# Mutating a minibinder against a DUF3168 protein

The target is a DUF3168 domain-containing protein from Streptosporangiales.

Target sequence: MTPLIIELEPLQGAGPIPLGAPFEEAGRALAAWGTPQPYAPYPGAEPLDWRLADSAVGAHVHCGSKGTVQTIELYRHPETTPQAQVLLLGLDVFATPAEQVIAHLRAHHDVVDEHDGHDLAVPSLSIGMSRPMVPDPDEDDEETIARYTTFTTVLLAGPGYYDPPPRR

Starting minibinder: MDIEEMKELYERYKDKFKFPEHRLKNHIERDVKNEKVQLYLVYLVFKLADGEISYEDFIEELEENKEFLSELTFEELKSIIKTIFGK

Backbone model:
């Protein structure tokens, strides 16, 4: 079977899903990958997001009160082999060691590394990546190292999402 | 769970969550399968962000709900909480 390939286009979108797309169009675009579920922040609220869990890639698309796509978050499950390739500037971010992704991005962009390698942000591209753990080769077993050598989540957003907060 | 309190906290914080609270909230919403436990933990993320509970209080609540979490989810949430809020 040919794997699903999703190209991240910074500031524009991910695969068939454009940033700024209306909520309903985003749901239709996600249907190409699986069965998107509308998601409300609490019982009785209007759905503001789309969630896609039973697909080759996990997705959480936030639209918020504006009703248009504000962020696209893609994730892999840490216990399964990825069923999709998620490409950023030619690299599969879920299959490439995190340090190699950082080095690749730093060739042309400022990369902000937070929490000792758990999180990174590329403000010029409005992209963030994260992993819940950073493996310690001296302390962790092979399974943990293999599971967390790569980032597990990538988030693509509009301009300014990763800008520093205003001064107080 | 008090739905009205959850609504008030959501409205207060809905546009303020970026890194790191956004990361914790999204991880819960992704991986916690039990709908009631998911809402409760997201509610606690709002309380943590508001300063009403400590990160130690949050971890204690996570332990009390451990039976509703996979081992991996429990360990990942604990690591995220300690990394972001444990200082």
């Amino acid at each position: 079977m040919t794997p699903l390939i999703i190209e991240l286009e910074p500031l524009q979108g991910a695969g068939p899903i454009p940033l700024g797309a209306p909520f309903e169009e985003a749901g239709r675009a996600l249907a190409a990958w699986g069965t998107p579920q509308p998601y409300a922040p609490y019982p009785g609220a209007e759905p503001l997001d789309w969630r896609l869990a039973d697909s080759a890639v996990g997705a959480h698309v936030h639209c918020g009160s504006k009703g248009t796509v504000q962020t696209i978050e893609l994730y892999r499950h840490p216990e399964t082999t990825p069923q999709a390739q998620v490409l950023l500037l030619g690299l599969d971010v879920f299959a490439t060691p995190a340090e190699q992704v950082i080095a690749h991005l730093r060739a042309h962009h400022d990369v902000v590394d937070e929490h000792d390698g758990h999180d990174l942000a590329v403000p010029s591209l409005s992209i963030g990546m994260s992993r819940p753990m950073v493996p310690d080769p001296d302390e962790d077993d092979e399974e943990t190292i293999a599971r967390y050598t790569t980032f597990t989540t990538v988030l693509l957003a509009g301009p300014g999402y990763y800008d520093p907060p205003p001064r107080r | 769970m008090d739905i009205e309190e959850m609504k008030e906290l959501y409205e207060r914080y809905k546009d303020k969550f970026k890194f790191p609270e956004h990361r914790l909230k999204n991880h819960i919403e992704r991986d916690v399968k039990n709908e009631k436990v998911q809402l409760y933990l997201v509610y606690l993320v709002f309380k943590l962000a508001d300063g009403e509970i400590s990160y130690e209080d949050f971890i204690e609540e996570l332990e009390e709900n451990k039976e509703f979490l996979s081992e991996l989810t429990f360990e990942e949430l604990k690591s995220i909480i300690k990394t972001i809020f444990g200082k």

All structures and binding changes here are computed predictions, unconfirmed by measurement.

## Step 1: p.Arg30His and p.Leu39Tyr

Binder Arg30, in helix 2, rests against target Tyr75, while binder Leu39, in helix 3, only grazes target Pro41 and Tyr42. The double mutant is predicted to associate more readily than the starting design and becomes the incumbent, the design that further mutations build on.

His30 keeps the Tyr75 contact. The new tyrosine lies against target Pro41, Tyr42 and Pro43 and hydrogen-bonds to the Ala40 backbone. Aromatic rings pair well with prolines, which may explain the gain, though neither mutation is tested alone.

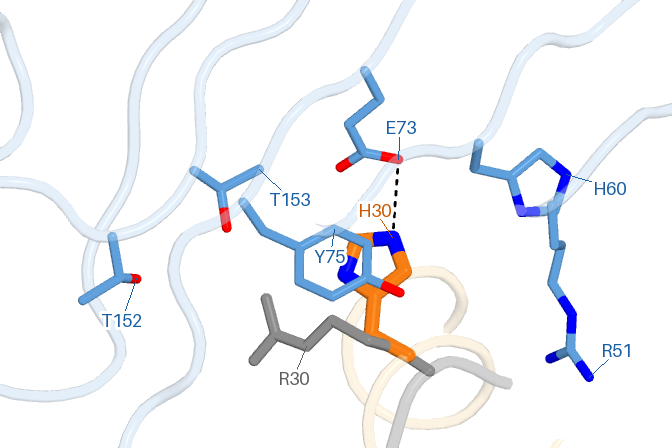
The p.Arg30His site near target His60, Glu73 and Tyr75, with the old side chain gray, the new one orange and target residues blue. In every panel, a dashed line is a polar contact in that particular model; only those that persist from model to model count as bonds in the text.

## Step 2: p.His30Pro and p.Gln38Arg

Binder His30 touches target Tyr75, and Gln38, in helix 3, hydrogen-bonds to the target's own Tyr39. The variant's affinity is estimated to be far lower than the incumbent's.

No reliable bound structure emerges. Proline lacks the backbone hydrogen that a helix needs, so distortion of helix 2 is a plausible cause.

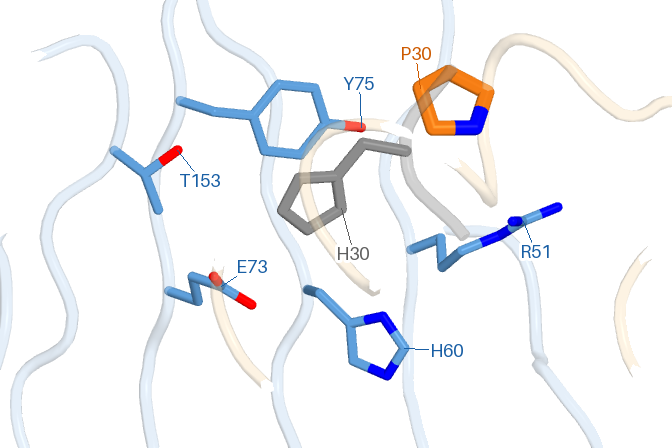
The p.His30Pro site, overlaid on the incumbent's pose, near target Arg51, His60 and Tyr75.

## Step 3: p.Phe19Asn and p.Asn26Phe

Phe19, in a binder loop, leans on target Tyr162, and Asn26, in helix 2, hydrogen-bonds to target Glu73. Honestly, this mutant looks like a big step backward in the predictions, and the incumbent stays.

Its placement on the target is uncertain. Phenylalanine cannot donate a hydrogen bond to Glu73 and may crowd it, but losing the ring at position 19 could also contribute.

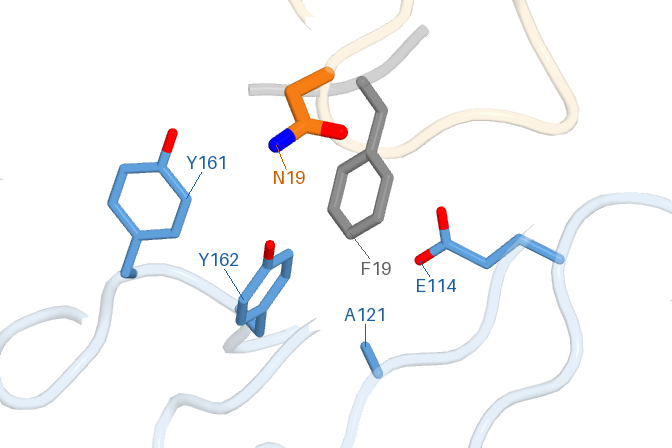
The p.Phe19Asn site near target Tyr161 and Tyr162.

## Step 4: p.Met1Ile and p.His27Asn

The binder's terminal Met1 touches target Pro43, and His27, in helix 2, meets target Pro132. Modelled recognition of the target is much poorer than in the incumbent, so both mutations are dropped.

The complex is too uncertain for contacts to explain the loss. Either shorter side chain might fail to reach its proline.

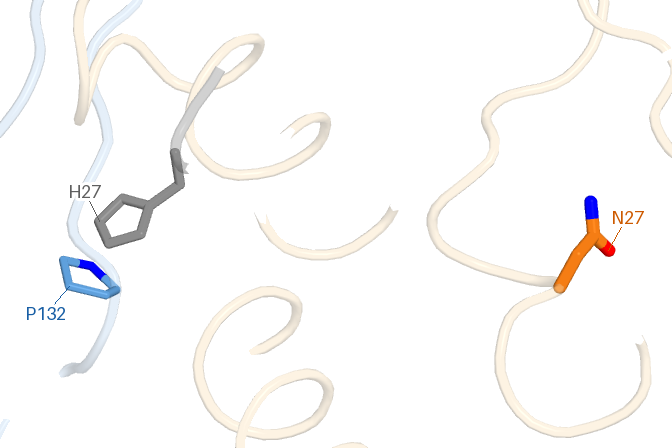
The p.His27Asn site, overlaid on the incumbent's pose, beside target Pro132.

## Step 5: p.Tyr10Ile and p.Glu75Trp

Binder Tyr10, in helix 1, sits against target Pro41, Tyr42 and Leu48, whereas Glu75, in helix 5, hardly reaches target Met133. The variant is expected to associate far less readily than the incumbent and is set aside.

It has no dependable docked arrangement. Isoleucine may cover less of the nonpolar patch than tyrosine, although the bulky tryptophan is also a suspect.

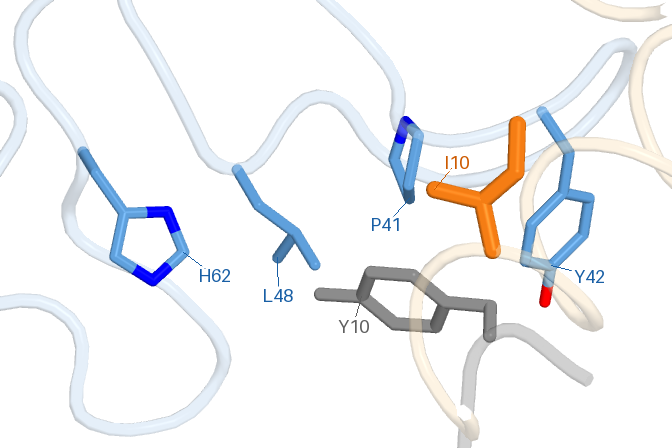
The p.Tyr10Ile site, overlaid on the incumbent's pose, near target Pro41, Tyr42 and Leu48.

## Step 6: p.Glu76Leu and p.Thr83Gln

Both positions lie in binder helix 5. Glu76 touches target Pro132 and hydrogen-bonds to Tyr148; Thr83 touches target His115 and hydrogen-bonds to His118. Estimated affinity falls far below that of the incumbent, which stands.

The new contacts cannot be read with confidence. Leucine has no polar group to offer Tyr148, and glutamine may be too long for the space beside the histidines.

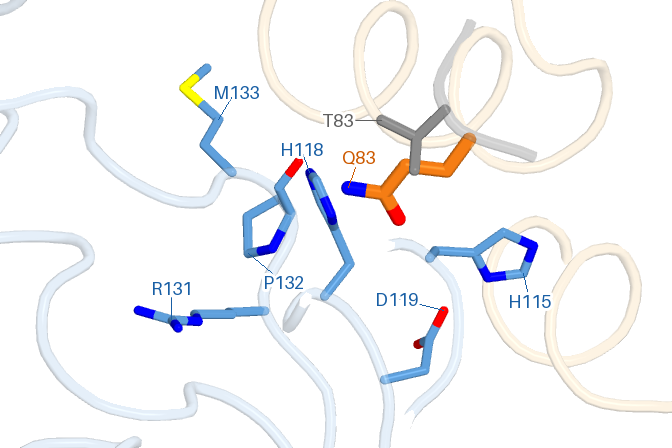
The p.Thr83Gln site, overlaid on the incumbent's pose, near target His115 and His118.

## Step 7: p.Lys14Glu and p.Gln38Arg

Binder loop residue Lys14 just brushes target Ser65, while Gln38 hydrogen-bonds to target Tyr39. As modelled, this mutant looks like an improvement, and it becomes the incumbent.

Glu14 hydrogen-bonds to both the side chain and backbone of Ser65, a good match for a carboxylate. Arg38 makes only faint contact with target Tyr39, so the glutamate seems the likelier contributor, though it is not isolated. That arginine is tolerated here also points toward proline as the problem in step 2.

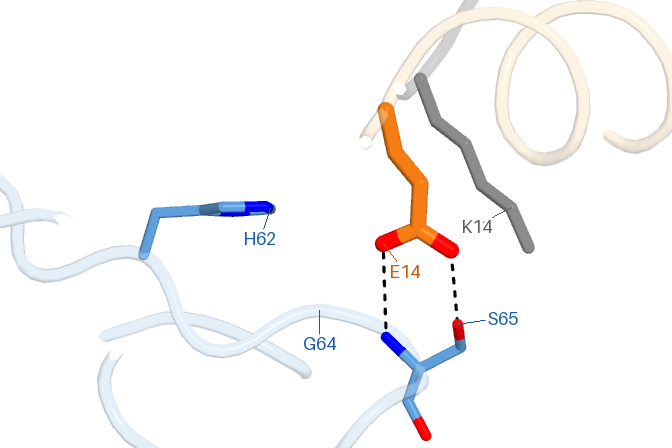
The p.Lys14Glu site near target His62, Gly64 and Ser65.

## Step 8: p.Glu14Asp and p.Phe19Leu

Binder Glu14 holds target Ser65, and Phe19 lies against target Asp119 and Tyr162. Predicted recognition is about equal to that of the incumbent, which is kept.

The shorter Asp14 hydrogen-bonds to target His62 instead, and Leu19 finds no lasting partner. The new bond may offset the losses, or the phenyl ring may contribute little in this design.

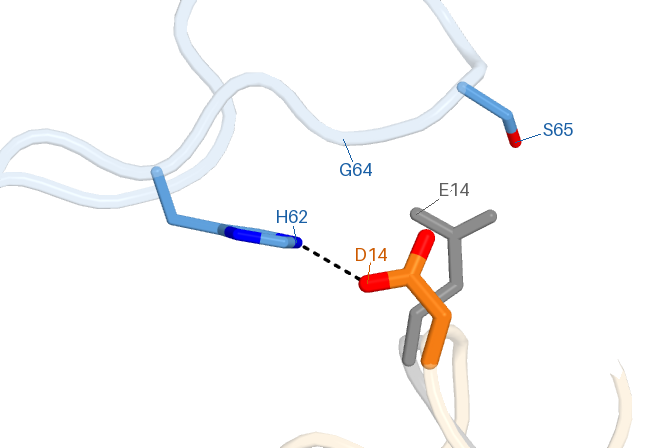
The p.Glu14Asp site near target His62, Gly64 and Ser65.

## Step 9: p.Arg23Ser and p.His30Asp

In binder helix 2, Arg23 forms a salt bridge with target Asp119, touches Ser130 and hydrogen-bonds to the Arg131 backbone. Binder His30 rests on target Tyr75. The variant is predicted to associate more readily than the incumbent and replaces it.

Ser23 hydrogen-bonds to target Glu73, while Asp30 hydrogen-bonds to target Tyr75 and touches His60. Binder Phe19, His22 and Asn26 gain contacts with target Leu155, His62 and His60, respectively. Smaller side chains may let the helix settle against the target's strands, outweighing the lost salt bridge.

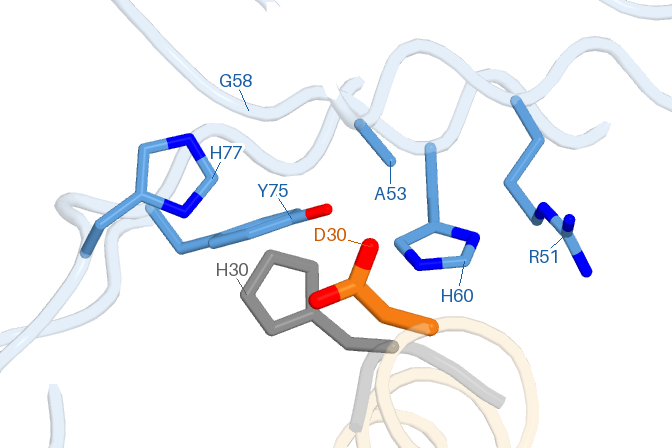
The p.His30Asp site near target Arg51, His60 and Tyr75.

## Step 10: p.Met6Leu and p.Asp30His

Binder Met6, in helix 1, touches target Tyr42, and Asp30 engages target His60 and Tyr75. Affinity is estimated to be lower than the incumbent's, so neither mutation is kept.

Leu6 still meets Tyr42. His30 touches target Glu73 and Tyr75 but makes no hydrogen bond, which suggests that aspartate suits this polar site better. Binder Tyr10 also loses target Leu48, so the leucine may share the blame.

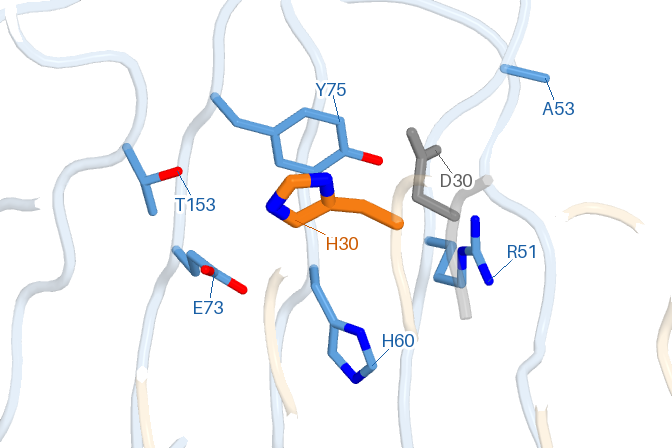
The p.Asp30His site near target His60, Glu73 and Tyr75.

## Step 11: p.Tyr10Ile and p.Asn26His

Binder Tyr10 spans target Pro41, Tyr42 and Leu48, while Asn26 touches target His60 and hydrogen-bonds to Glu73. Frankly, the prediction looks like a major setback, and the incumbent holds.

Ile10 misses Leu48, and His26 keeps the Glu73 bond but loses His60. The binder loop also gives up its hydrogen bonds to target Ser65 and its salt bridge to Lys66. Either change in shape might shift the binder enough to disturb these neighboring contacts.

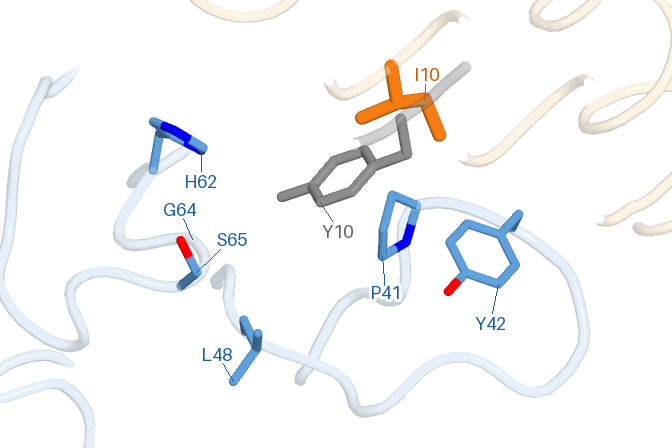
The p.Tyr10Ile site near target Pro41, Tyr42, Leu48 and Ser65.

## Step 12: p.His22Glu and p.Thr83Val

Binder His22, in helix 2, lies against target His62, and Thr83 against target His115 and His118. Computed recognition is far poorer than in the incumbent, and the variant is discarded.

There is no trustworthy complex to show why. Valine resembles threonine in shape but lacks its hydroxyl, while glutamate adds a negative charge; either could matter.

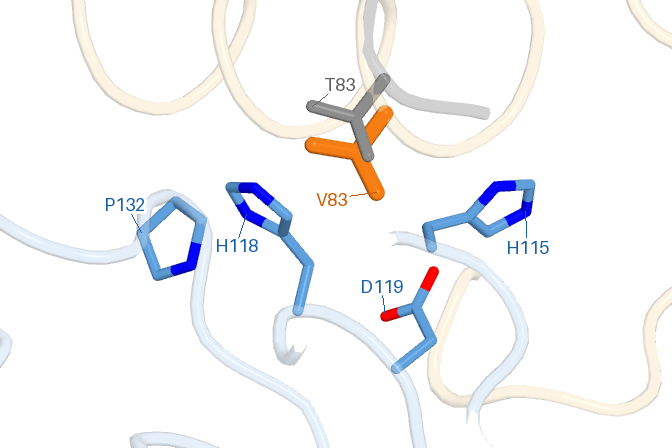
The p.Thr83Val site near target His115, His118 and Asp119.

## Step 13: p.His22Glu and p.Ile80Met

Binder His22 again starts beside target His62, and Ile80, in helix 5, touches target Pro132. The variant is expected to associate less readily than the incumbent and is not carried forward.

Met80 retains Pro132. Glu22 trades His62 for hydrogen bonds to target Thr71 and Tyr161, which may not repay the cost of placing an acid near target Glu73. The milder loss than in step 12 hints that Val83 did harm there.

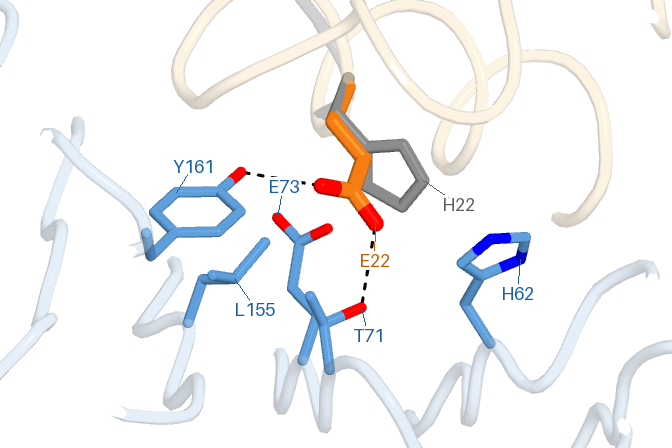
The p.His22Glu site near target His62, Thr71, Glu73 and Tyr161.

## Step 14: p.Met6Leu and p.Glu14Gln

Binder Met6 contacts target Tyr42, and Glu14 hydrogen-bonds to target Ser65. The variant's estimated affinity is much lower, leaving the incumbent in place.

Leu6 keeps its partner, but Gln14 leaves Ser65 and bonds through its own backbone to target His62. Binder Asp15 switches from target Lys66 to Ser65, so the loop's arrangement may depend on a charge at position 14. As in step 10, Leu6 also coincides with binder Tyr10 losing target Leu48.

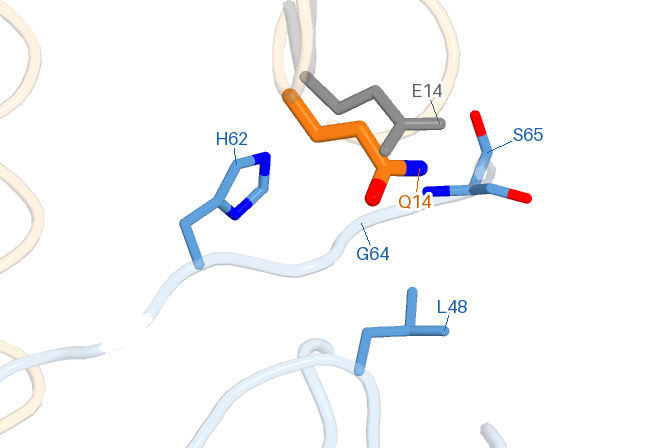
The p.Glu14Gln site near target Leu48, His62 and Ser65.

## Step 15: p.Asp15Glu and p.Asn26His

Binder Asp15 forms the loop's salt bridge with target Lys66, and Asn26 meets target His60 and Glu73. Honestly, the modelled mutant looks like a long step backward, so the incumbent remains.

Glu15 has the same charge but no stable contact, and binder Glu14 loses its bonds to target Ser65. His26 touches target Glu73 and Tyr75 without hydrogen bonding. Every variant with a ring at position 26 fares badly in the predictions, suggesting limited room, though each carries another mutation.

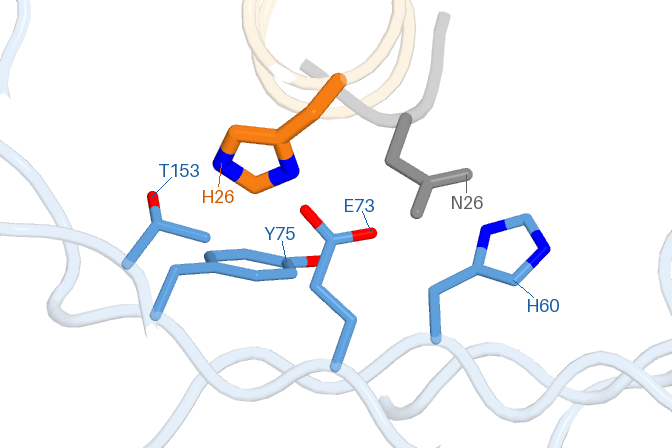
The p.Asn26His site near target His60, Glu73 and Tyr75.

## Step 16: p.Glu14Asp and p.Asp15Pro

Binder Glu14 and Asp15 tie the loop to target Ser65 and Lys66. Predicted recognition is poorer than in the incumbent, and neither mutation is adopted.

The binder docks differently, with Asp14 lacking a steady partner and Pro15 against target Leu155. Since Asp14 is tolerated in step 8, proline is the likelier cause: it removes a charge and restricts the backbone.

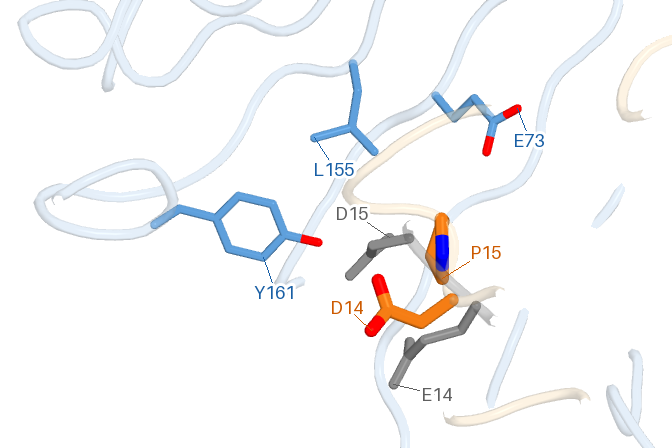
The p.Glu14Asp and p.Asp15Pro sites, with the incumbent overlaid on the variant's pose, near target Glu73, Leu155 and Tyr161.

## The resulting design

The best design comes from step 9 and is predicted to bind far better than the start. It carries p.Lys14Glu, p.Arg23Ser, p.Arg30Asp (by way of histidine), p.Gln38Arg and p.Leu39Tyr, and its interface is modelled with confidence.

Final sequence: MDIEEMKELYERYEDKFKFPEHSLKNHIEDDVKNEKVRYYLVYLVFKLADGEISYEDFIEELEENKEFLSELTFEELKSIIKTIFGK

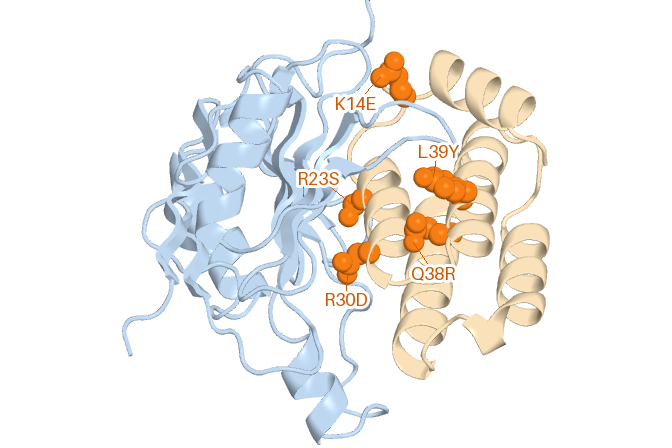
The whole final complex, with the target pale blue, the binder pale orange and side chains that differ from the start as orange spheres.

## What this target wants from a binder

Because the mutations come in pairs, preferences at single positions are inferences. The predictions favor tyrosines at binder positions 10 and 39, covering the target's proline-rich loop around Tyr42. They also favor acids of suitable reach in the binder loop, with Glu14 facing target Ser65 and Asp15 facing target Lys66.

Along helix 2, they favor small polar side chains: Ser23, Asn26 and Asp30 hydrogen-bond to target Glu73 or Tyr75, while binder His22 rests on target His62. Nearby, binder Phe19 covers a broad patch including target Leu155 and Tyr162, although an earlier design tolerates leucine there. In helix 5, the favored design retains Glu76 for target Tyr148, Ile80 for target Pro132, and Thr83 for target His115 and His118.

The predictions disfavor variants with proline at binder position 15 or 30, a ring at 26, isoleucine at 10, glutamate at 22, leucine at 6, or replacements for Glu76 and Thr83.